Engineer: The target is a Zn-ribbon domain-containing OB-fold protein from a Caldilineae bacterium.

Target sequence: MSPHSFTHAEYLAHLQNHVLAASRCQNCGELYLPPRPLCRRCFAQDMRWEELSGRGELVAFTVVHIVPSAMLEAGYDQDRPYVSGLVRLEEGPTISALITGVDAHHPETIRVGSQVRVVFPRGDQDPGPAPLVFEVVSES

Starting binder sequence: GRHYIDIRASEEFPDELIRAVQLLALSVLERLERGEINADEVEREFRRALRPYEEEYNFRFEITAGPPDKDGNITIKLVIERR

Computed backbone of the complex, before any changes:
């Protein structure tokens, strides 16, 4: 096992430094996100952090609403819906993330195949449990 | 988008449950897109995967798939309620 072990804490530290980082096997070239200290393909322990571009493609999404039962039965939606999606990164791995830059109230306007980019934590206030975020890249 | 799942929860369930449901829903959508399962298998996939969570979190769920719209898009509604 590598002394640095490629932990979740190290991954989050990279995010705080505005780096989306994955582990790359130096023996066979496999790339892992979430990062791994041991290659699953060839079992080598020679892994290194690699900075990813932060770009990918939205390949699936869900819209989530949290609505009190009484309002749901009345057909009423007063929560703030949000979008969770699968992102296939340019480098190959697929990961889940919160998706921004979309209209969760009109999911028919959200397109699978949309280009997305990582959104890094803003500032050093509240870097904690924030989910991984990608935003849809739009052109106006 | 051709498919998405509209997830509606009747209250603020624990984040762990909502995240598990979201991840399952995304997995199902990817398999639908790849042709590994078809629309009539979706409910079975959810029931199989969520069974352990139903007991732990005392919830029930319903899944409804709408007909394809004019562009072939299908909306799947998943409603989660405290039992």
């Amino acid at each position: 096992m590598s002394p640095h072990s490629f932990t979740h804490a190290e991954y989050l530290a990279h995010l705080q430094n505005h780096v989306l980082a994955a582990s790359r096997c130096q023996n066979c070239g496999e790339l892992y996100l979430p990062p791994r200290p041991l290659c699953r393909r060839c079992f080598a322990q020679d892994m290194r952090w690699e900075e990813l571009s932060g770009r990918g493609e939205l390949v699936a999404f869900t819209v989530v609403h949290i609505v009190p039962s009484a309002m749901l039965e009345a057909g009423y939606d007063q929560d703030r819906p949000y979008v969770s999606g699968l992102v296939r990164l340019e480098e190959g791995p697929t990961i889940s993330a919160l998706i921004t830059g979309v209209d969760a109230h009109h999911p028919e306007t959200i397109r699978v195949g949309s280009q997305v980019r990582v959104v890094f934590p803003r500032g050093d206030q509240d870097p904690g449990p924030a989910p991984l975020v990608f935003e849809v890249v739009s052109e106006s | 988008g051709r498919h998405y799942i509209d997830i509606r929860a009747s209250e603020e369930f624990p984040d762990e449950l909502i995240r598990a449901v979201q991840l399952l829903a995304l997995s199902v959508l990817e398999r639908l897109e790849r042709g590994e399962i078809n629309a009539d298998e979706v409910e079975r996939e959810f029931r199989r995967a969520l069974r352990p969570y139903e007991e732990e979190y005392n919830f029930r769920f319903e899944i409804t798939a709408g007909p394809p719209d004019k562009d072939g898009n299908i909306t799947i509604k998943l409603v989660i309620e405290r039992r």

Analyst: All the structures and outcomes here are model predictions, and none has been checked by experiment.

Engineer: The first design carries Q22H and E81L. The binder's helical Gln22 packs against target Val64 and Tyr82 and hydrogen-bonds to that tyrosine, while its Glu81 grazes target Leu72. Keep or toss, binding-wise?

Analyst: Toss; predicted binding is far worse. His22 retains the packing but moves its hydrogen bond to target Ser84. Leu81 has no lasting contact, and binder Leu26 leaves target Ala60. The rigid ring may fit less well than glutamine, though either mutation could be responsible.

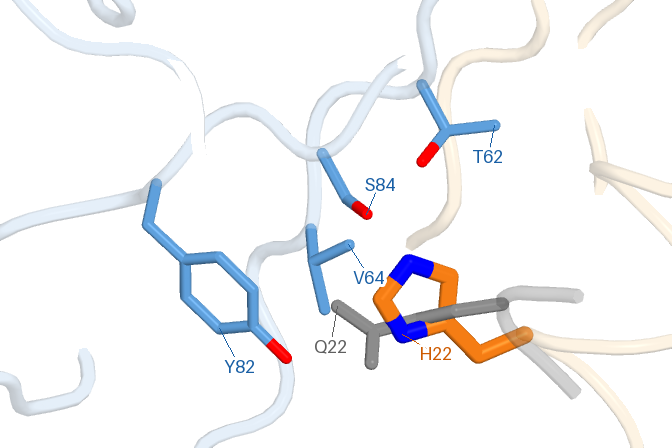
Q22H beside target Thr62, Val64, Tyr82 and Ser84, with the old side chain gray, the new one orange and target residues blue. In every panel, a dashed line is a polar contact in that particular model; the text goes by what most predictions agree on, which may be fewer bonds.

Engineer: In the binder's first strand, Ile7 packs against target Thr62 and Val64 and makes backbone hydrogen bonds with Val63 and His65. Its helical Ala25 just brushes target Thr62. Would it bind better or worse after I7F and A25L?

Analyst: Much worse, the prediction says. Phe7 keeps the same partners, and Leu25 finds none. Binder Ile5 picks up target Thr62, while binder Leu26 loses target Ser84. Two larger side chains may crowd this area, but the contacts don't show a clear cause.

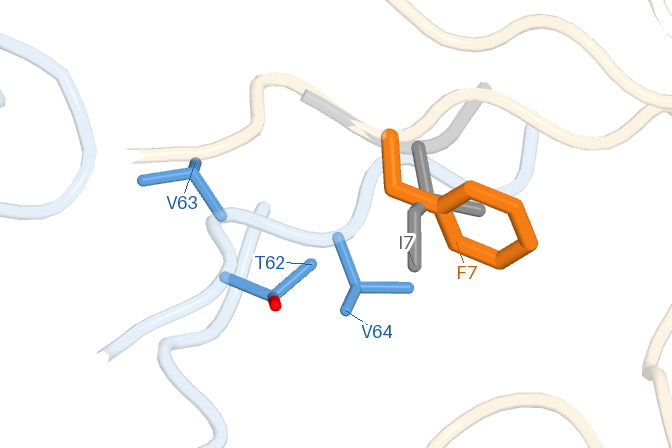
I7F with target Thr62, Val63 and Val64.

Engineer: Binder Ile5 pairs its backbone with target Val63, along the same strand as Ile7. Are I5L and I7S tolerated together without loss of affinity?

Analyst: No, predicted affinity falls sharply, and the binder has no reliable placement. Serine is too small and polar to replace isoleucine's packing, and both mutations remove beta-branched residues, which favor strands. Either effect could undermine the pairing.

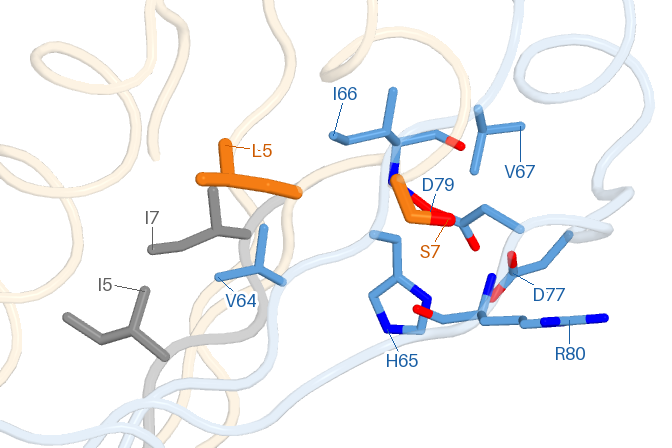
I7S and I5L overlaid on the template's pose, near target Val64, His65, Ile66 and Val67.

Engineer: In the loop after that strand, binder Ala9 makes backbone hydrogen bonds with target His65 and Val67, and binder Glu11 lightly touches target Ile66 and Val67. What's the verdict on A9N with E11V: tighter, looser or the same?

Analyst: Far looser in the model, with no convincing bound arrangement. The new side chains may disturb the loop's shape where the strand pairing ends, but I can't separate their effects.

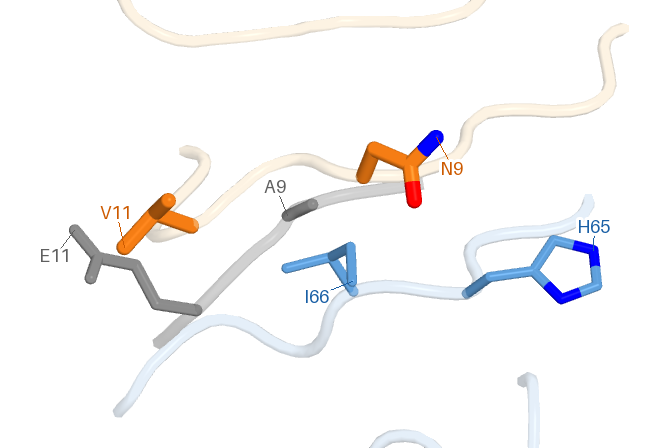
A9N and E11V near target His65 and Ile66.

Engineer: Can I order I7N with E30D without worrying about losing binding? Binder Ile7 rests on target Thr62 and Val64, and the binder's helical Glu30 forms a salt bridge with target Arg88.

Analyst: No, binding is expected to drop steeply, and no dependable pose emerges. Asparagine puts a polar amide where a hydrocarbon packed. Aspartate keeps the charge but has less reach and suits helices less, so both could contribute.

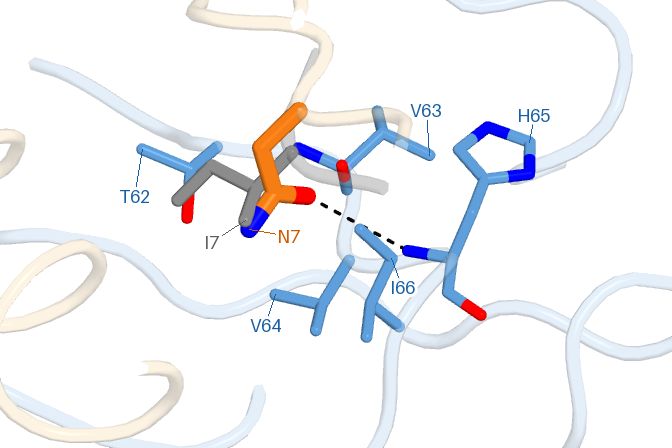
I7N beside the target stretch from Thr62 to Ile66.

Engineer: Binder Glu11 only skims target Ile66 and Val67, and its helical Glu33 has no regular partner. Is the E11Q and E33L design worth pursuing for binding?

Analyst: No, it is predicted to bind far worse. Yet Gln11 packs against target Ile66 and Pro68, and Leu33 grazes target Val59 and Ala60. These added contacts leave the decline unexplained.

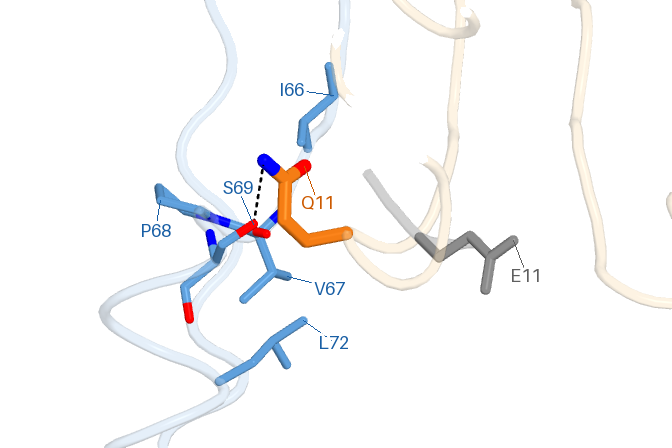
E11Q with target Ile66, Val67, Pro68, Ser69 and Leu72.

Engineer: E30T changes the binder glutamate that pairs with target Arg88, and E33K changes its uninvolved neighbor on the helix. Keep or toss?

Analyst: Toss; modelled binding worsens greatly, and the binder's position becomes uncertain. Threonine cannot form the salt bridge and is a poor helix former. Lysine adds positive charge to a helix end where binder Arg34 already lies near target Arg88, so repulsion may play a part.

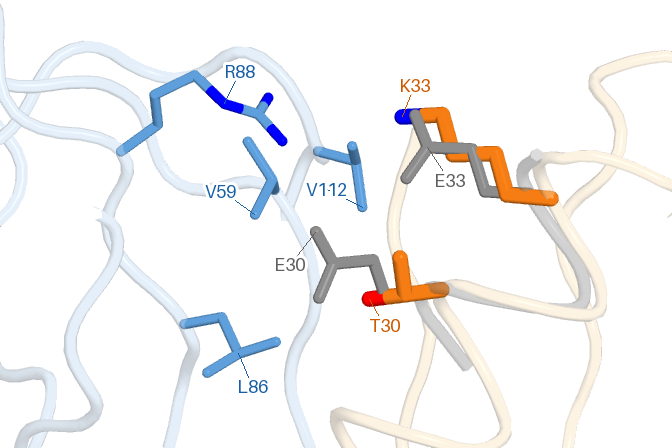
E30T and E33K overlaid on the template's pose, with target Val59, Leu86, Arg88 and Val112.

Engineer: Would binding be better or worse with I7A and L23D? Binder Ile7 covers target Thr62 and Val64, while its helical Leu23 makes marginal contact with target Ser96.

Analyst: Considerably worse, according to the model. Ala7 keeps the backbone bonds but loses the packing, and Asp23 has no stable contact. The binder shifts, gaining contacts at target Thr62, Pro68 and Val112, while its Ala9 loses the bond to target His65 and its Leu26 leaves target Ala60 and Thr62. Backbone pairing alone may be insufficient at position 7, although the new charge could also hurt.

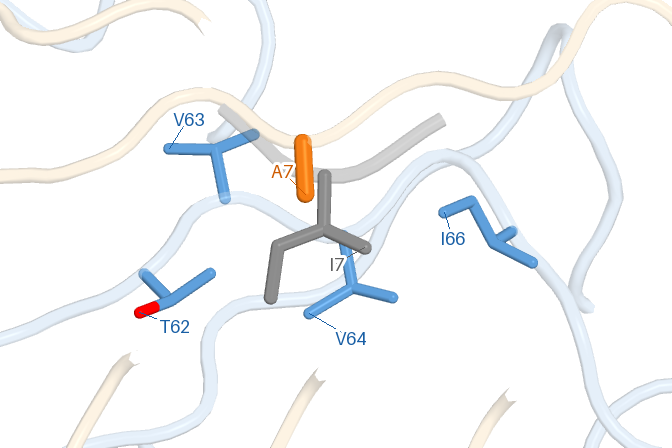
I7A with target Thr62, Val63, Val64 and Ile66.

Engineer: The binder's Arg2, in its opening loop, has no consistent target contact, and its Ile5 holds target Val63 through the backbone. Are R2N and I5V tolerated without loss of affinity?

Analyst: Yes, and predicted affinity even improves greatly. Asn2 hydrogen-bonds to the backbone of target Ile110 and Val112 and packs against Arg111. Val5 keeps the strand pairing and packs on target Thr62. The short amide plausibly anchors the binder's end, while valine preserves beta branching, but neither is tried alone. This design becomes the template.

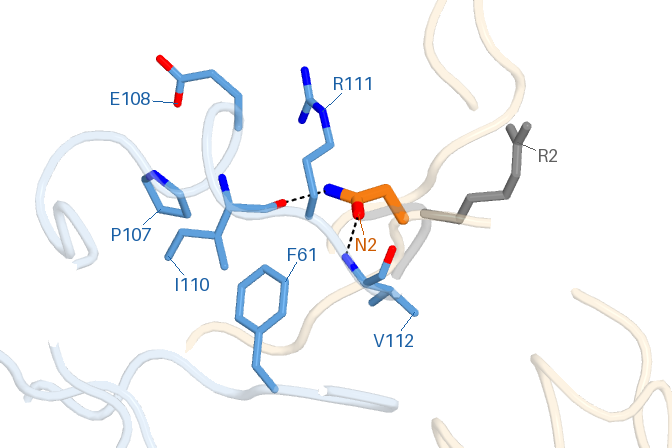
R2N with target Phe61, Pro107, Glu108, Ile110, Arg111 and Val112.

Engineer: On the template's first helix, Asp15 has no settled partner, while Leu26 lies across target Ala60, Phe61, Thr62, Ser84, Gly85 and Leu86. Tighter, looser or the same with D15S and L26K?

Analyst: About the same, as computed, so the template stands. Ser15 stays uninvolved, and Lys26 packs on target Val59 as the pose shifts. Binder Gln22, Leu29 and Glu30 lose their respective contacts with target Tyr82, Ala60 and Leu86. New ones may compensate: binder Val5 bonds to the backbone of target Phe61, binder Phe13 meets target Val64, and binder Arg19 meets target Ser96.

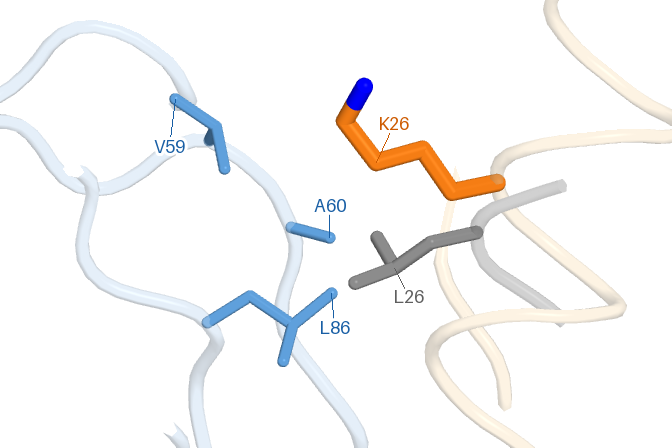
L26K near target Val59, Ala60 and Leu86, with the template overlaid on the new pose.

Engineer: Can I safely order D15Q and L26Q, replacing that same free aspartate and broadly packed leucine?

Analyst: Yes, predicted binding holds roughly steady, though the template stays. Gln15 has no firm contact, and Gln26 only brushes target Val59 and Ala60. The binder shifts and gives up the same contacts at target Tyr82, Ala60 and Leu86. Its Gln22 now bonds to the backbone of target Ser84 and packs against Gly85 and Leu86. The helix seems able to accommodate a polar residue at 26 by repositioning.

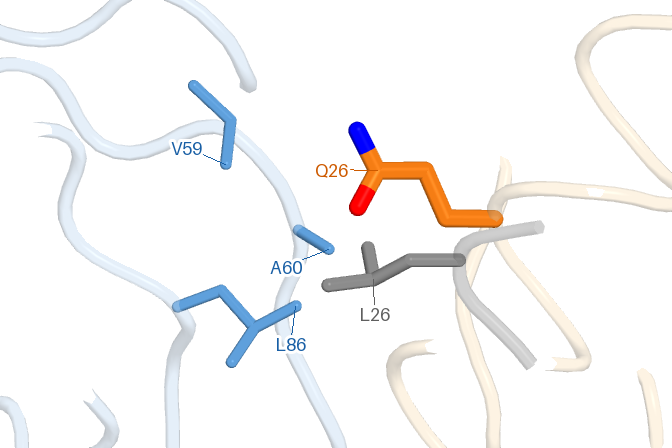
L26Q near target Val59, Ala60 and Leu86, with the template overlaid on the new pose.

Engineer: Is E12D with L23I worth pursuing for binding? The binder's loop residue Glu12 has no persistent contact, and its Leu23 just reaches target Ser96.

Analyst: Not for binding; the prediction is essentially unchanged, and neither carries forward. Neither new residue engages the target steadily. Conservative swaps at the interface's margin probably have little to disturb.

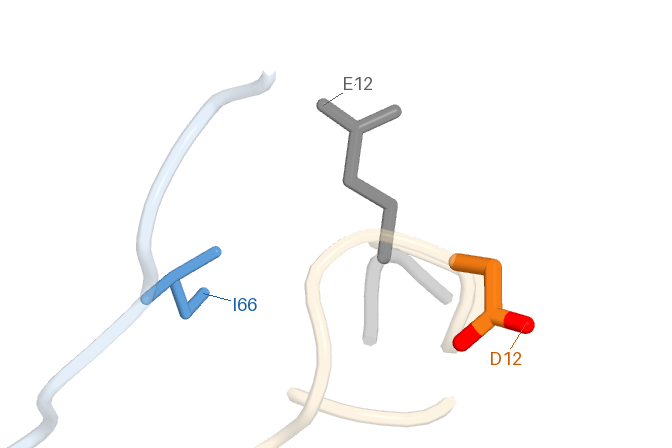
E12D near target Ile66.

Engineer: In this template, binder Ala9 only grazes target Ile66, and Asp40, on the binder's second helix, has no steady partner. A9G with D40S: keep or toss?

Analyst: Keep; predicted binding improves, and this is the new template. Gly9 still only grazes target Ile66, and Ser40 remains uninvolved, but Ile80 on the binder's third strand now packs against that target isoleucine. Removing the methyl group may give the loop room to settle, although I can't exclude a role for Ser40.

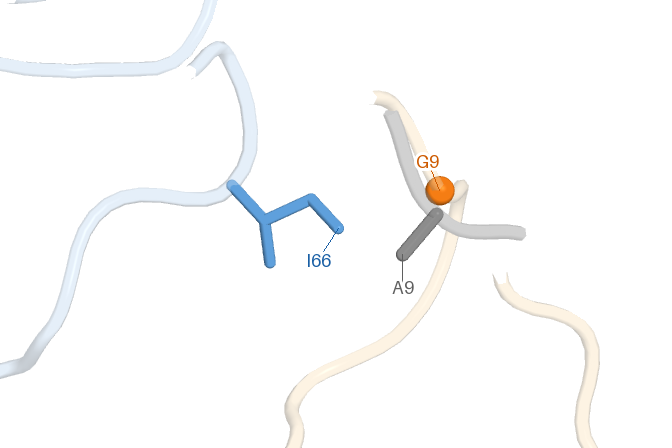
A9G beside target Ile66.

Engineer: Binder Ser27 and Glu41, on the first and second helices, both lack regular target contacts. Better or worse after S27L and E41Q?

Analyst: Neither; modelled binding is similar, so the template is unchanged. Leu27 makes glancing contact with target Leu86, and Gln41 has no partner. So little hydrophobic contact probably adds little.

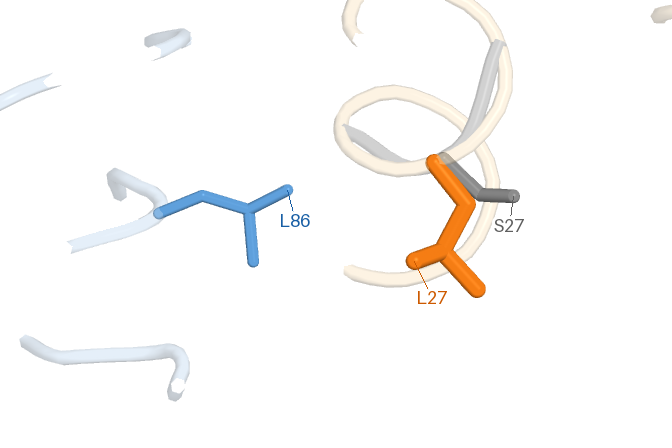
S27L beside target Leu86.

Engineer: Binder Gln22 now hydrogen-bonds to target Tyr82 and Ser84 and packs on the tyrosine, while binder Leu29 packs on target Ala60. Are Q22E and L29V tolerated?

Analyst: Yes, with predicted affinity about level, and they aren't adopted. Glu22 keeps those hydrogen bonds and adds packing on target Ser84, while Val29 only skims target Ala60 and Phe61. Binder Val5 trades its packing on target Thr62 for a hydrogen bond from its backbone. Glutamate has glutamine's length and can accept bonds from hydroxyl groups, which likely explains its fit.

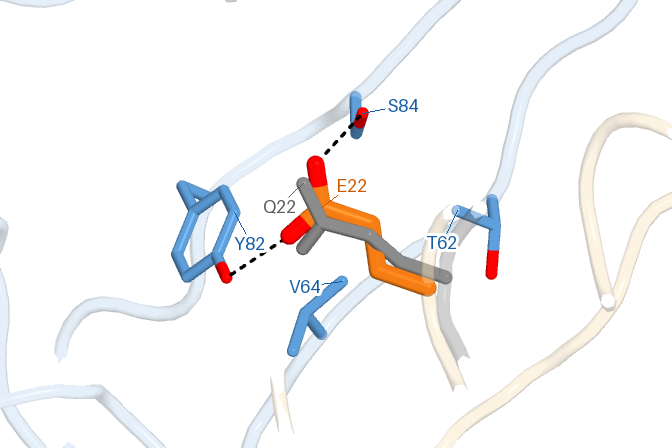
Q22E with target Thr62, Val64, Tyr82 and Ser84.

Engineer: The binder's strand residue Asp6 hydrogen-bonds to target His65, and its helical Ile18 packs against target Ile66 and Pro68. What's the verdict on D6N with I18E?

Analyst: Much looser by prediction, with no trustworthy pose, so both are dropped. Glutamate would put a charge against a nonpolar patch, a plausible cause. Asparagine can still hydrogen-bond, but losing the charge beside the histidine might matter too.

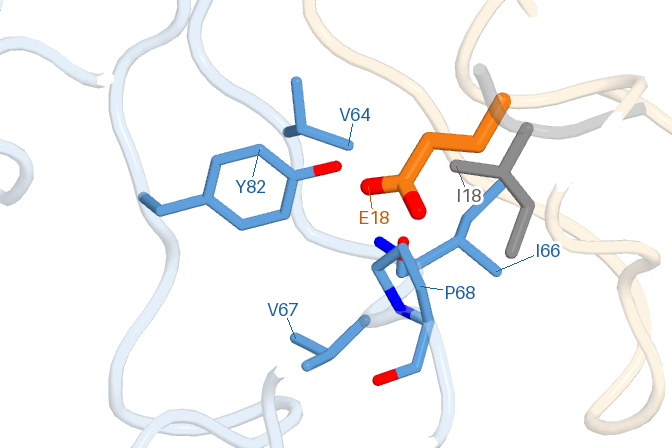
I18E overlaid on the template's pose, with target Val64, Ile66, Val67, Pro68 and Tyr82.

Engineer: Which design comes out best overall?

Analyst: The template carrying R2N, I5V, A9G and D40S, which is predicted to bind far better than the start, with a confidently modelled interface.

Its sequence: GNHYVDIRGSEEFPDELIRAVQLLALSVLERLERGEINASEVEREFRRALRPYEEEYNFRFEITAGPPDKDGNITIKLVIERR

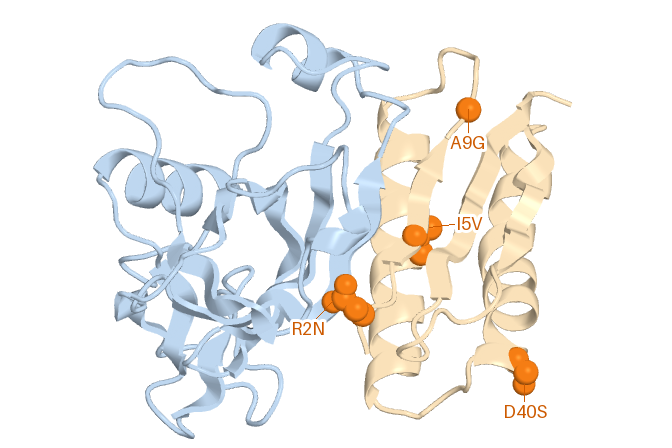
The whole final complex, with the target pale blue, the binder pale orange and side chains that differ from the start as orange spheres.

Engineer: What does this target want from a binder?

Analyst: The predictions favor a strand paired with the backbone of target Val63 and His65, with beta-branched binder residues Val5 and Ile7 packing on target Thr62 and, for Ile7, Val64. Alongside them, the binder's aromatic Tyr4 covers target Phe61, Val63 and Pro107, its Asp6 and Arg8 hydrogen-bond to target His65, and its short, polar Asn2 holds the target backbone at Ile110 and Val112.

They also favor a small residue at binder position 9 and hydrophobic cover for target Ile66, supplied by binder Phe13, Ile18 and Ile80. In the best design, binder Asp15 also engages target Pro68 and Ser69. Glutamine or glutamate at binder position 22 suits target Tyr82 and Ser84. Binder Leu26 packs broadly, but lysine or glutamine is tolerated there with a shifted pose.

The predictions argue against replacing binder Ile7 with a small, polar or aromatic residue, putting charge at 18, using histidine at 22 or asparagine at 9, and altering Glu11, Glu30 or Glu33. Every design pairs two mutations, so these preferences for individual positions remain inferences.